# Varying a nanobody against an AhpD family protein

How does one binding surface accommodate opposite charges, exposed backbone and oily side chains all at once? That is the problem posed by this site on an alkylhydroperoxidase AhpD family core domain-containing protein from Balneolaceae. Its helices and loops mix all three, and any polar group a binder covers must give up water.

The target sequence: MNFPIYTVDNAPENAQPLLKIAKENFGFVPNLLGEFAEAPAVLEGYLTLNEIVGKTGFSPVEQQLAILAVSIENRCPYCSAIHSTILKNQLNVDEGIVNAVRSGDPVPDDKLNALVTYVTEAVQSRGFVDETALQAFIDAGYSKQNILEINLIIALKTISNYTNHLADTPLDEAFEAEKLNFQTA

The starting binder, a 121-residue nanobody: QVQLQESGGGLVQPGSSLRLSCAASGFTFSFRRMAWVRQAPGKGPEWVSSISSDGSKTWYATSVKGRFSISRDNPSKTLYLQMNSLRPEDSAVYYCARDNSWFLLLKAGYRGQGTQVTVSS

The predicted pose of the binder on its target:
């Protein structure tokens, strides 16, 4: 099924201010946000949750790695490309770390590996994380607060990853260098 | 409309200190995580530091940790960067930016002009 990619000018009237904010924030309207404008409440919710993720106890690097890990586990090419680009080009994270998350390999940093491992388990189990995995995350230096914050990140990316599956969202040119070809589920 | 105005840069010798300021308007400053980003000639933007919306948490790039200190004053809608023990490698245009889960935005019209820091021996 095709979903139109709206612009600021042609979107539903109540989505236009939100797309204007997105354009101001990103310098363009990312294709996914243009699609969200079909449902202005979804667009508003997504933008709001994105801002709330910034209030978590995670560093910018940890936030983006967790977001990437969710998107890899959900096999979302669009989000995997965007968040790989952010990690490599804006946050200057070592490519070995980013590529390990992209391929599902152990991350060559013990604390970040614990983060990615926990996020992957939480997504795979649909929240039924066993006590061993919970304790390993805590032992790596994370907290009960961080456990709940991962659920916030998963919720955010469920909205985007699922929408991208339904809409087959085309990758914006800005993110093409990190395009990732998933094998079928 | 979002406006960010950086100031406080200059030409200094290695080992010197500078304090950068960023005046913000057009958004609810106290609800936003904020960041400093720098860009040297011919290079892409480099994240320097971020601070949580209430100022209780701070993060630093490894290249500046221990030398730089980010802070904010929410009543005056002002972000700060205290830069100590400056090195020639710190020479760049410094921008403040809103920090969100998608990206640090540096596109013209969404950031100020930046403030130039030049550390020259």
């Amino acid at each position: 099924m095709n979903f139109p990619i709206y612009t600021v000018d042609n979107a539903p009237e109540n989505a236009q201010p939100l797309l204007k904010i997105a354009k101001e924030n990103f310098g363009f309207v990312p294709n996914l946000l243009g699609e969200f404008a079909e449902a202005p409440a979804v667009l508003e919710g997504y933008l709001t949750l994105n801002e709330i993720v910034g209030k978590t106890g995670f560093s910018p690097v940890e936030q983006q790695l967790a977001i990437l890990a969710v998107s890899i586990e959900n096999r979302c090419p669009y989000c995997s490309a965007i968040h790989s680009t952010i990690l490599k080009n804006q946050l200057n994270v070592d490519e070995g770390i980013v590529n390990a998350v992209r391929s599902g390999d152990p991350v060559p940093d013990d604390k970040l590996n614990a983060l990615v491992t926990y996020v992957t388990e939480a997504v795979q189990s649909r929240g039924f994380v066993d006590e061993t995995a919970l304790q390993a995350f805590i032992d790596a230096g994370y907290s009960k607060q961080n456990i709940l914050e991962i659920n916030l990140i998963i919720a955010l990316k469920t909205i985007s990853n699922y929408t991208n599956h339904l809409a087959d969202t085309p990758l914006d040119e800005a993110f093409e260098a990190e395009k990732l070809n998933f094998q079928t589920a | 409309q979002v406006q960010l105005q950086e100031s406080g840069g200059g030409l200094v010798q290695p080992g010197s200190s500078l304090r950068l300021s960023c005046a913000a308007s057009g958004f609810t400053f106290s609800f936003r995580r904020m960041a400093w980003v720098r860009q040297a000639p011919g290079k892409g933007p480099e994240w320097v530091s971020s601070i949580s919306s209430d100022g209780s948490k701070t993060w630093y790039a490894t290249s500046v940790k221990g030398r730089f200190s980010i802070s904010r004053d929410n009543p005056s809608k002002t972000l700060y960067l205290q830069m100590n023990s400056l090195r020639p490698e710190d020479s760049a245009v410094y921008y403040c930016a809103r920090d969100n889960s998608w990206f640090l935005l540096l596109k013209a019209g969404y950031r100020g002009q930046g403030t130039q820091v030049t550390v020259s021996s």

Every structure and binding outcome here was computed rather than measured. Numbering runs sequentially along each chain, without an antibody scheme, and CDR1, CDR2 and CDR3 are the binder's variable loops. Each variant was made from the best design so far and compared with it.

## S101D

In CDR3, the binder's S101 rested against target N50 and V53, and its backbone hydrogen-bonded to Q64. After S101D, the binder was predicted to hold the target more loosely than the starting design did. No reliable pose emerged, but a charged carboxylate may have been costly so close to the target's helices. Serine stayed.

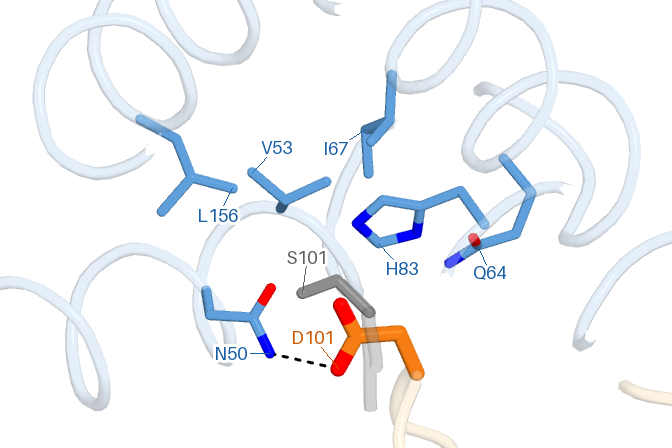
S101D, with the old side chain in gray, the new one in orange, and target residues including N50, V53 and Q64 in blue. These views use one predicted model apiece and draw its polar contacts as dashes; a bond that most other predictions lack is treated as absent in the text.

## R33N/S101A/L106M

Alongside S101, this variant changed CDR1's R33, which hydrogen-bonded to target Q63 and the G54 backbone, and CDR3's L106, which had no stable contact. I'd call R33N/S101A/L106M a big winner for predicted binding, and all three changes were carried forward.

N33 bonded to the backbone of target G54 and T56 and lay against K55, while A101 and M106 made no lasting contact. A short amide plausibly suited that exposed backbone, though no change could be credited alone.

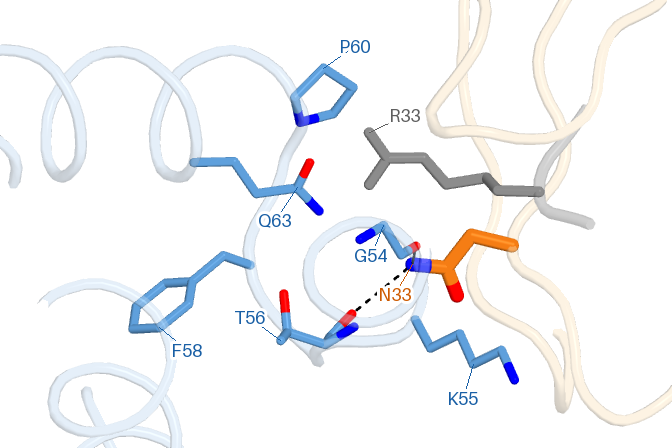
R33N beside target G54, K55, T56 and Q63.

## N33Y/R98T/G109F

The binder's N33 held those backbone bonds, while R98 and G109 in CDR3 only grazed target E51 and E24, respectively. The binder carrying N33Y/R98T/G109F fell far short of the best design so far in predicted binding. It could not be placed reliably, so crowding by the new rings remained a guess.

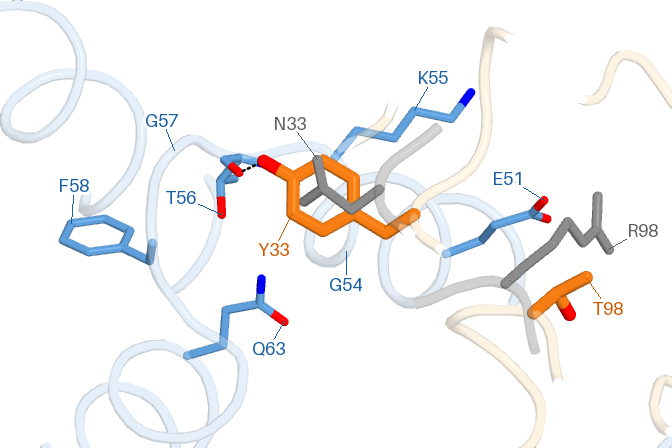
N33Y and R98T near target E51, G54, K55 and T56.

## K57R/L104F/K107N

K57 in CDR2 brushed target G57, and CDR3's L104 and K107 lay against target F26 and G27, respectively. As for K57R/L104F/K107N, the binder ended up with worse predicted binding. R57 remained peripheral, N107 moved to target N25, and F104 found no stable partner. Losing the leucine's nonpolar contact may have contributed.

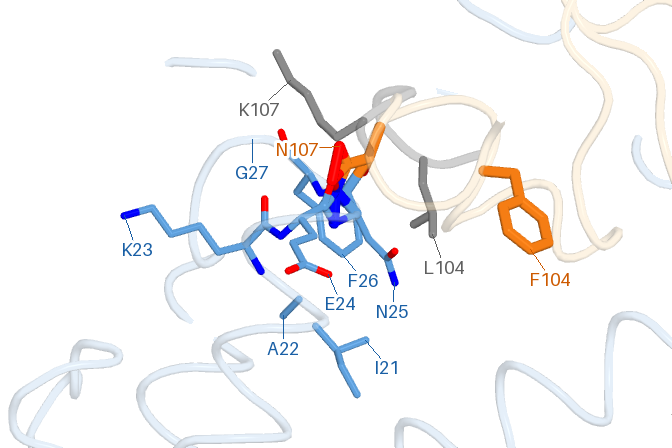
K107N and L104F near target N25, F26 and G27.

## S50Y

The binder's S50, in CDR2, sat against target P60. After S50Y, the modelled grip was looser than that of the best design so far. Tyrosine kept the proline contact and added hydrogen bonds to target Q63 and the G54 backbone, but binder Y110 lost its bond to target N25. Accommodating the ring perhaps cost more than the new bonds repaid.

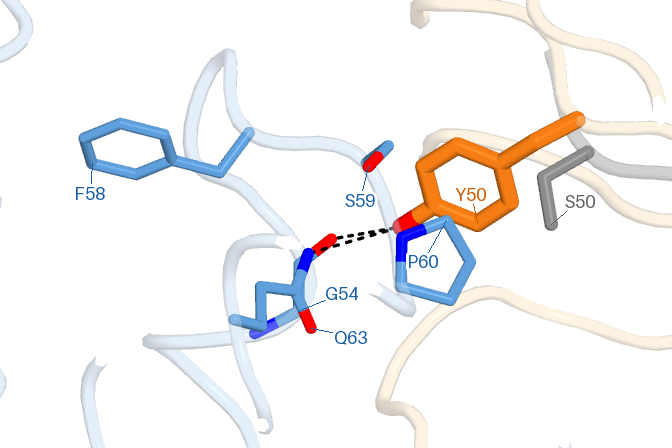
S50Y beside target G54, P60 and Q63.

## N33H

In CDR1, N33 touched target K55 and bonded to the G54 and T56 backbone. I'd call N33H a loser for predicted binding. Histidine bonded to the backbone of K55 and T56 instead. CDR3 gained contacts with target L47 and Q90 but lost the bond from Y110 to target N25. The ring probably matched the backbone's geometry less well than asparagine.

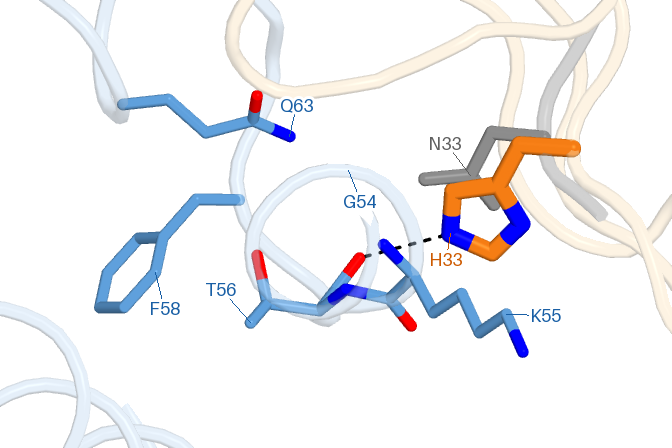
N33H beside target G54, K55 and T56.

## N33Q

This change kept the amide with which binder N33 reached target G54 and T56, but set it one carbon farther out. The binder carrying N33Q greatly underperformed the best design so far in predicted binding. Glutamine traded those bonds for one to the target's F58 backbone, and binder Y110 again lost its bond. Reach appeared to matter even with identical chemistry.

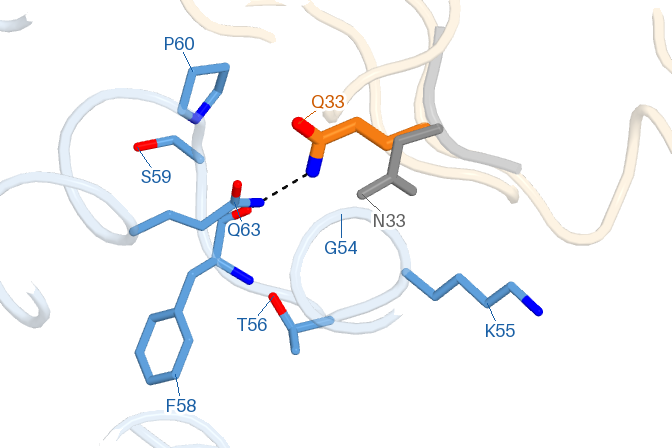
N33Q beside target G54, T56 and F58.

## W59L/F103Y/L105Y

CDR2's W59 covered the target from G57 through P60. In CDR3, F103 touched target Q64, and L105 touched target F26 and F28. With W59L/F103Y/L105Y, predicted binding ended up far worse. There was no trustworthy pose to inspect, so either the lost tryptophan surface or the added hydroxyls and bulk could have been responsible.

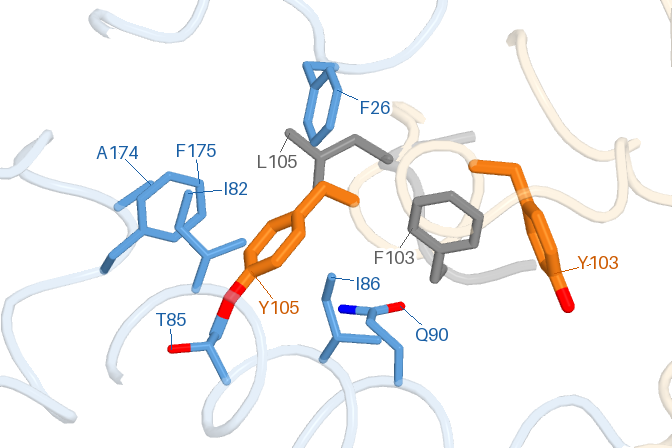
L105Y and F103Y near target F26, I86, Q90 and F175.

## D99K/W102Y/Y110N

Within CDR3, D99 lay against target G54, W102 met target P60 and L91 in this model, and Y110 bonded to target N25. After D99K/W102Y/Y110N, the binder was expected to hold on far more loosely than the best design so far. Its placement was uncertain. Reversing a charge while shrinking two aromatic residues may have disrupted the loop.

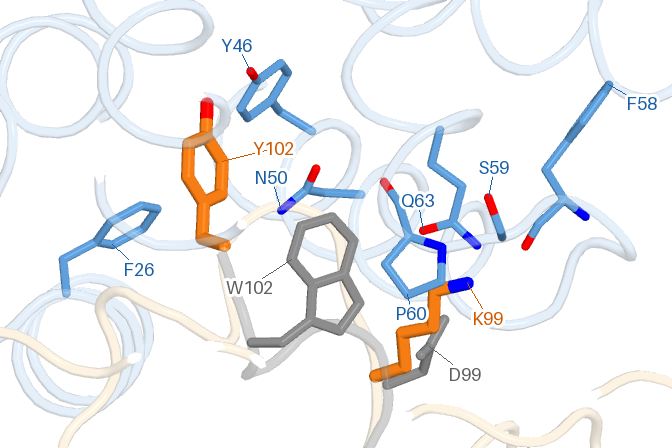
W102Y and D99K, with the variant laid onto the earlier design's pose, near target F26, Y46, P60 and Q63.

## W59S

Here the binder's W59, spread across target G57, F58, S59 and P60, was changed alone. I'd call W59S a heavy loser for predicted binding. Serine only skimmed target S59 and P60, and the binder shifted, taking Y110 off target N25 and bringing D99 near the like-charged target E51. The broad ring had probably helped set the binder's orientation.

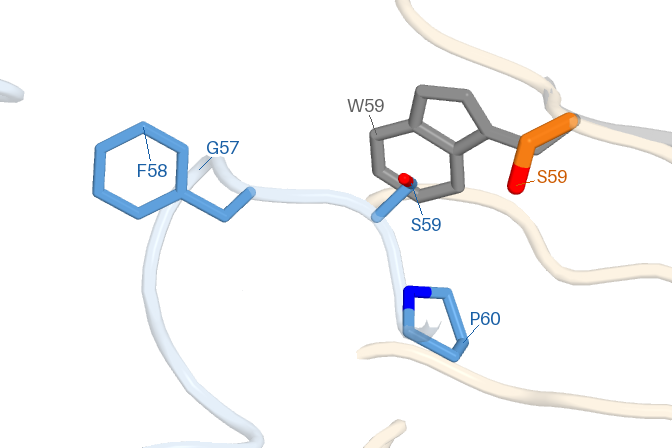
W59S opposite target G57, F58, S59 and P60.

## W59H

Histidine put a smaller, more polar ring where binder W59 had covered that same stretch. The binder carrying W59H trailed the best design so far by a wide margin in computed binding. H59 rested only on target S59, the pose shifted, and binder Y110 left target N25. Aromatic character apparently could not substitute for tryptophan's area.

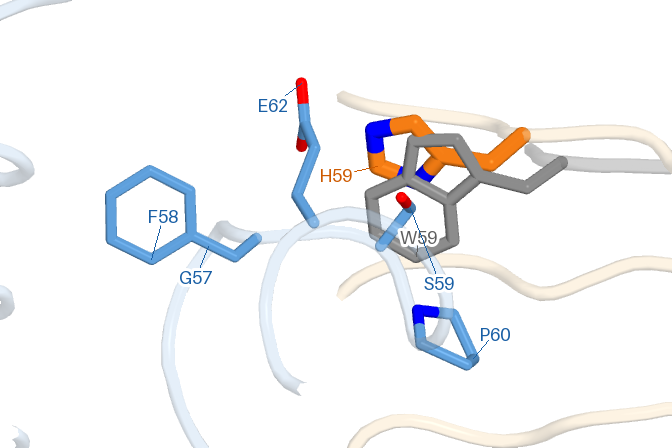
W59H opposite target G57, F58, S59 and P60.

## N33T/R98K/K107N

The binder's N33 bonded to target G54 and T56, its R98 grazed target E51, and its K107 touched target G27. As for N33T/R98K/K107N, predicted binding came out far worse. Threonine lost the backbone bonds, all three new residues made only glancing contact, and a shifted pose drew binder S50 off target P60. Losing asparagine was a plausible cause, given the single changes at 33, but was not isolated here.

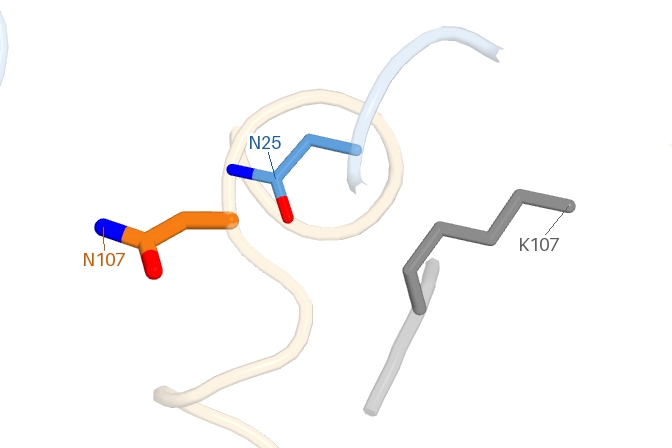
K107N near target N25, with the old binder laid onto the new pose.

## L105D

L105 in CDR3 nestled against the target's F26 and F28. After L105D, the predicted hold was far looser than that of the best design so far. D105 left both rings and made a backbone hydrogen bond to target Q90. Binder R32 also left target K55, and Y110 lost its bond. A carboxylate was likely a poor partner for that oily patch.

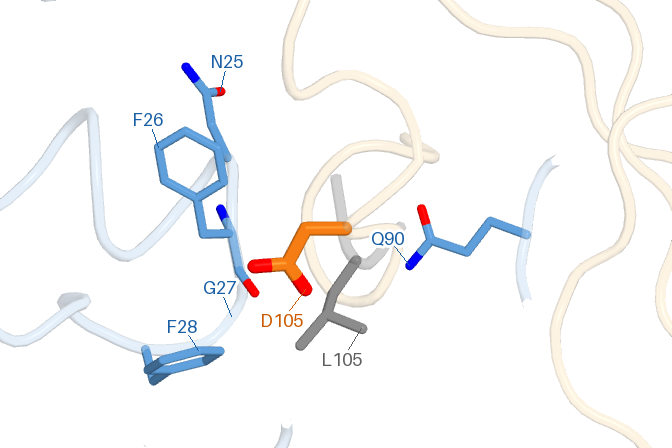
L105D near target F26, F28 and Q90.

## A108S

CDR3's A108 only just reached target E24. I'd call A108S a winner for predicted binding, and it was carried forward.

Serine itself merely brushed target E24 and N25. Elsewhere, backbone-to-backbone hydrogen bonds appeared between binder N33 and target G54 and between binder A101 and target N50, so the benefit may have come from how the loops settled. Binder Y110 lost its bond to target N25 here too, suggesting that this loss alone did not explain the earlier setbacks.

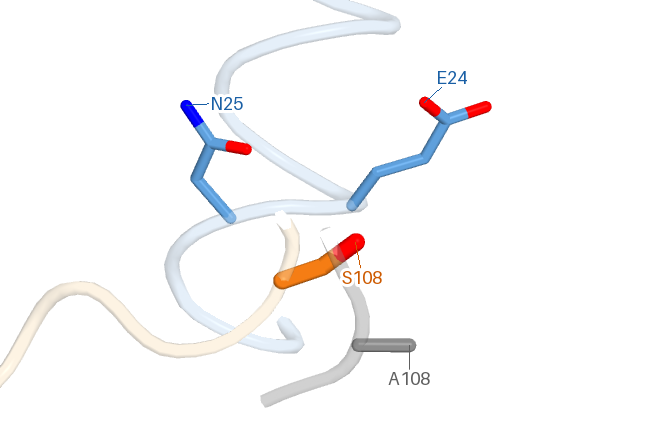
A108S beside target E24 and N25.

## N100I/F103S/L105I

In the updated CDR3, N100 lightly touched target N50, G54, Q63 and Q64. F103 lay against target P60, I86, Q90 and L91, and L105 against target F26, I86 and F175. The binder carrying N100I/F103S/L105I underperformed the best design so far in predicted binding.

I100 reached target P60, but S103 had no stable contact and I105 lost target F175. The newly gained backbone bonds vanished, as did binder D99's bond to target Q63. Reduced nonpolar coverage may have unsettled the loop.

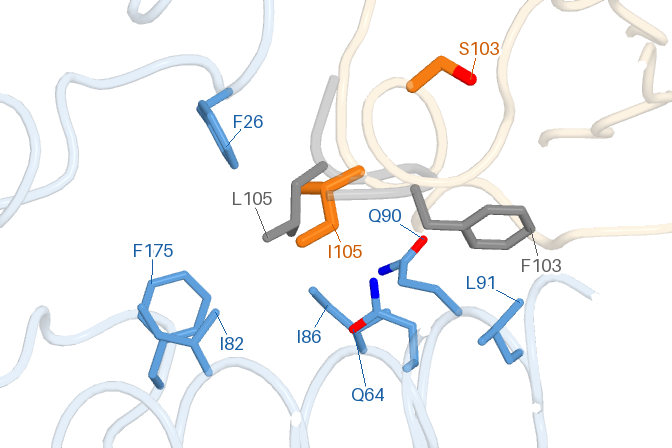
L105I and F103S near target F26, I86, L91 and F175.

## S50R

The binder's small S50 still sat against target P60. With S50R, the binder ended up with far worse predicted binding. No dependable pose was found. Together with the tyrosine result, this suggested little room for a large side chain.

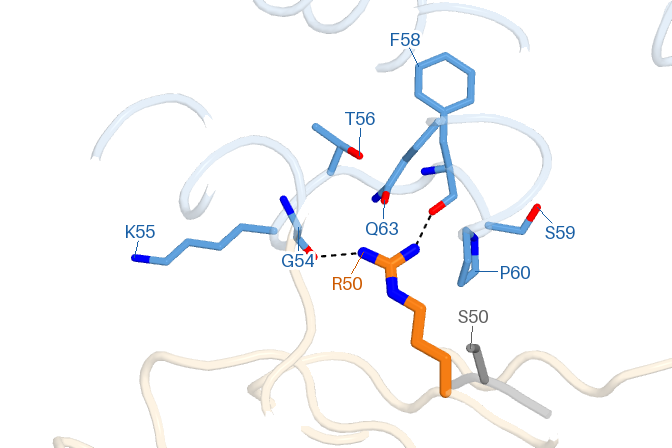
S50R near target G54, P60 and Q63.

## R32Y

R32 in CDR1 formed a salt bridge with target E51 and bonded to its backbone, but also sat near the positive target K55. After R32Y, the binder was predicted to hold on more tightly than the best design so far, and the change was kept.

Tyrosine lay against K55. Binder N100 gained a hydrogen bond to target E51, while L104 and K107 gained contacts with target I86 and F26, respectively. Replacing charge repulsion with packing probably outweighed the lost salt bridge.

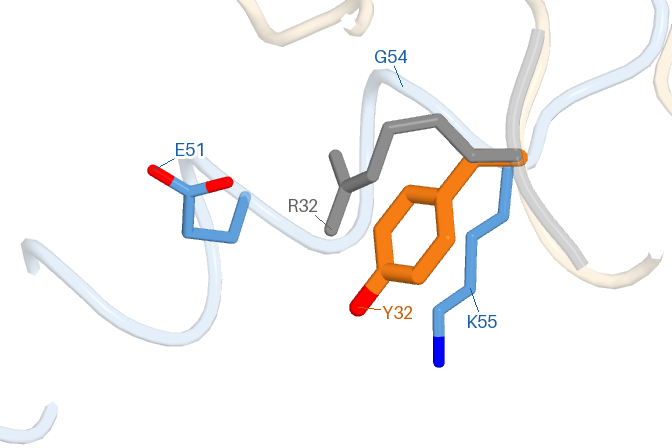
R32Y beside target E51, G54 and K55.

## The resulting design

The best design overall carried R32Y/R33N/S101A/L106M/A108S. Its predicted binding was far better than the start's, and its interface was modelled with confidence.

Its sequence: QVQLQESGGGLVQPGSSLRLSCAASGFTFSFYNMAWVRQAPGKGPEWVSSISSDGSKTWYATSVKGRFSISRDNPSKTLYLQMNSLRPEDSAVYYCARDNAWFLLMKSGYRGQGTQVTVSS

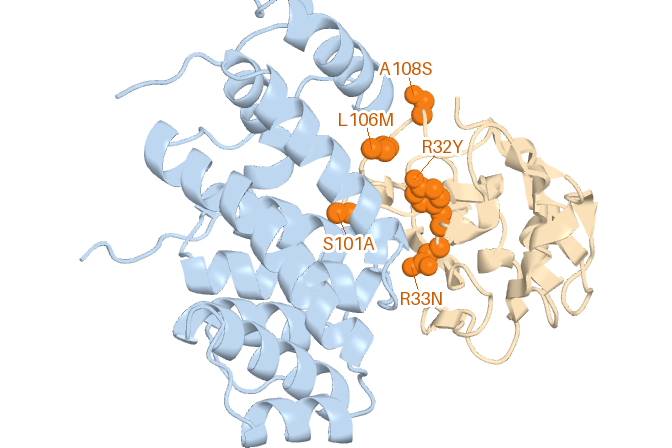
The final complex, with the target in pale blue, the binder in pale orange and the side chains that differ from the start as orange spheres.

## What this target wants from a binder

Along the target's G54 to P60 stretch, the predictions favor closely matched side chains: asparagine at binder position 33 to bond with exposed backbone, a small residue at 50 beside the proline, and a broad tryptophan at 59. At binder position 32, they prefer neutral tyrosine against target K55, leaving target E51 to the binder's R98, N100 and Y110.

They also favor a largely nonpolar CDR3 tip. In the final model, binder W102 met target F26, L33, Y46 and L47, while binder F103, L104 and L105 together covered target P60, I86, L91 and F175. These pairings varied between models, so the chemistry is a safer lesson than the exact partners. Serine is preferred to alanine at binder position 108, where it ended up bonding to the target's E24 backbone.

The changes to avoid in the binder, according to the predictions, are aspartate at 101 or 105, bulk at 50, a longer or ring-shaped side chain at 33, and a smaller one at 59.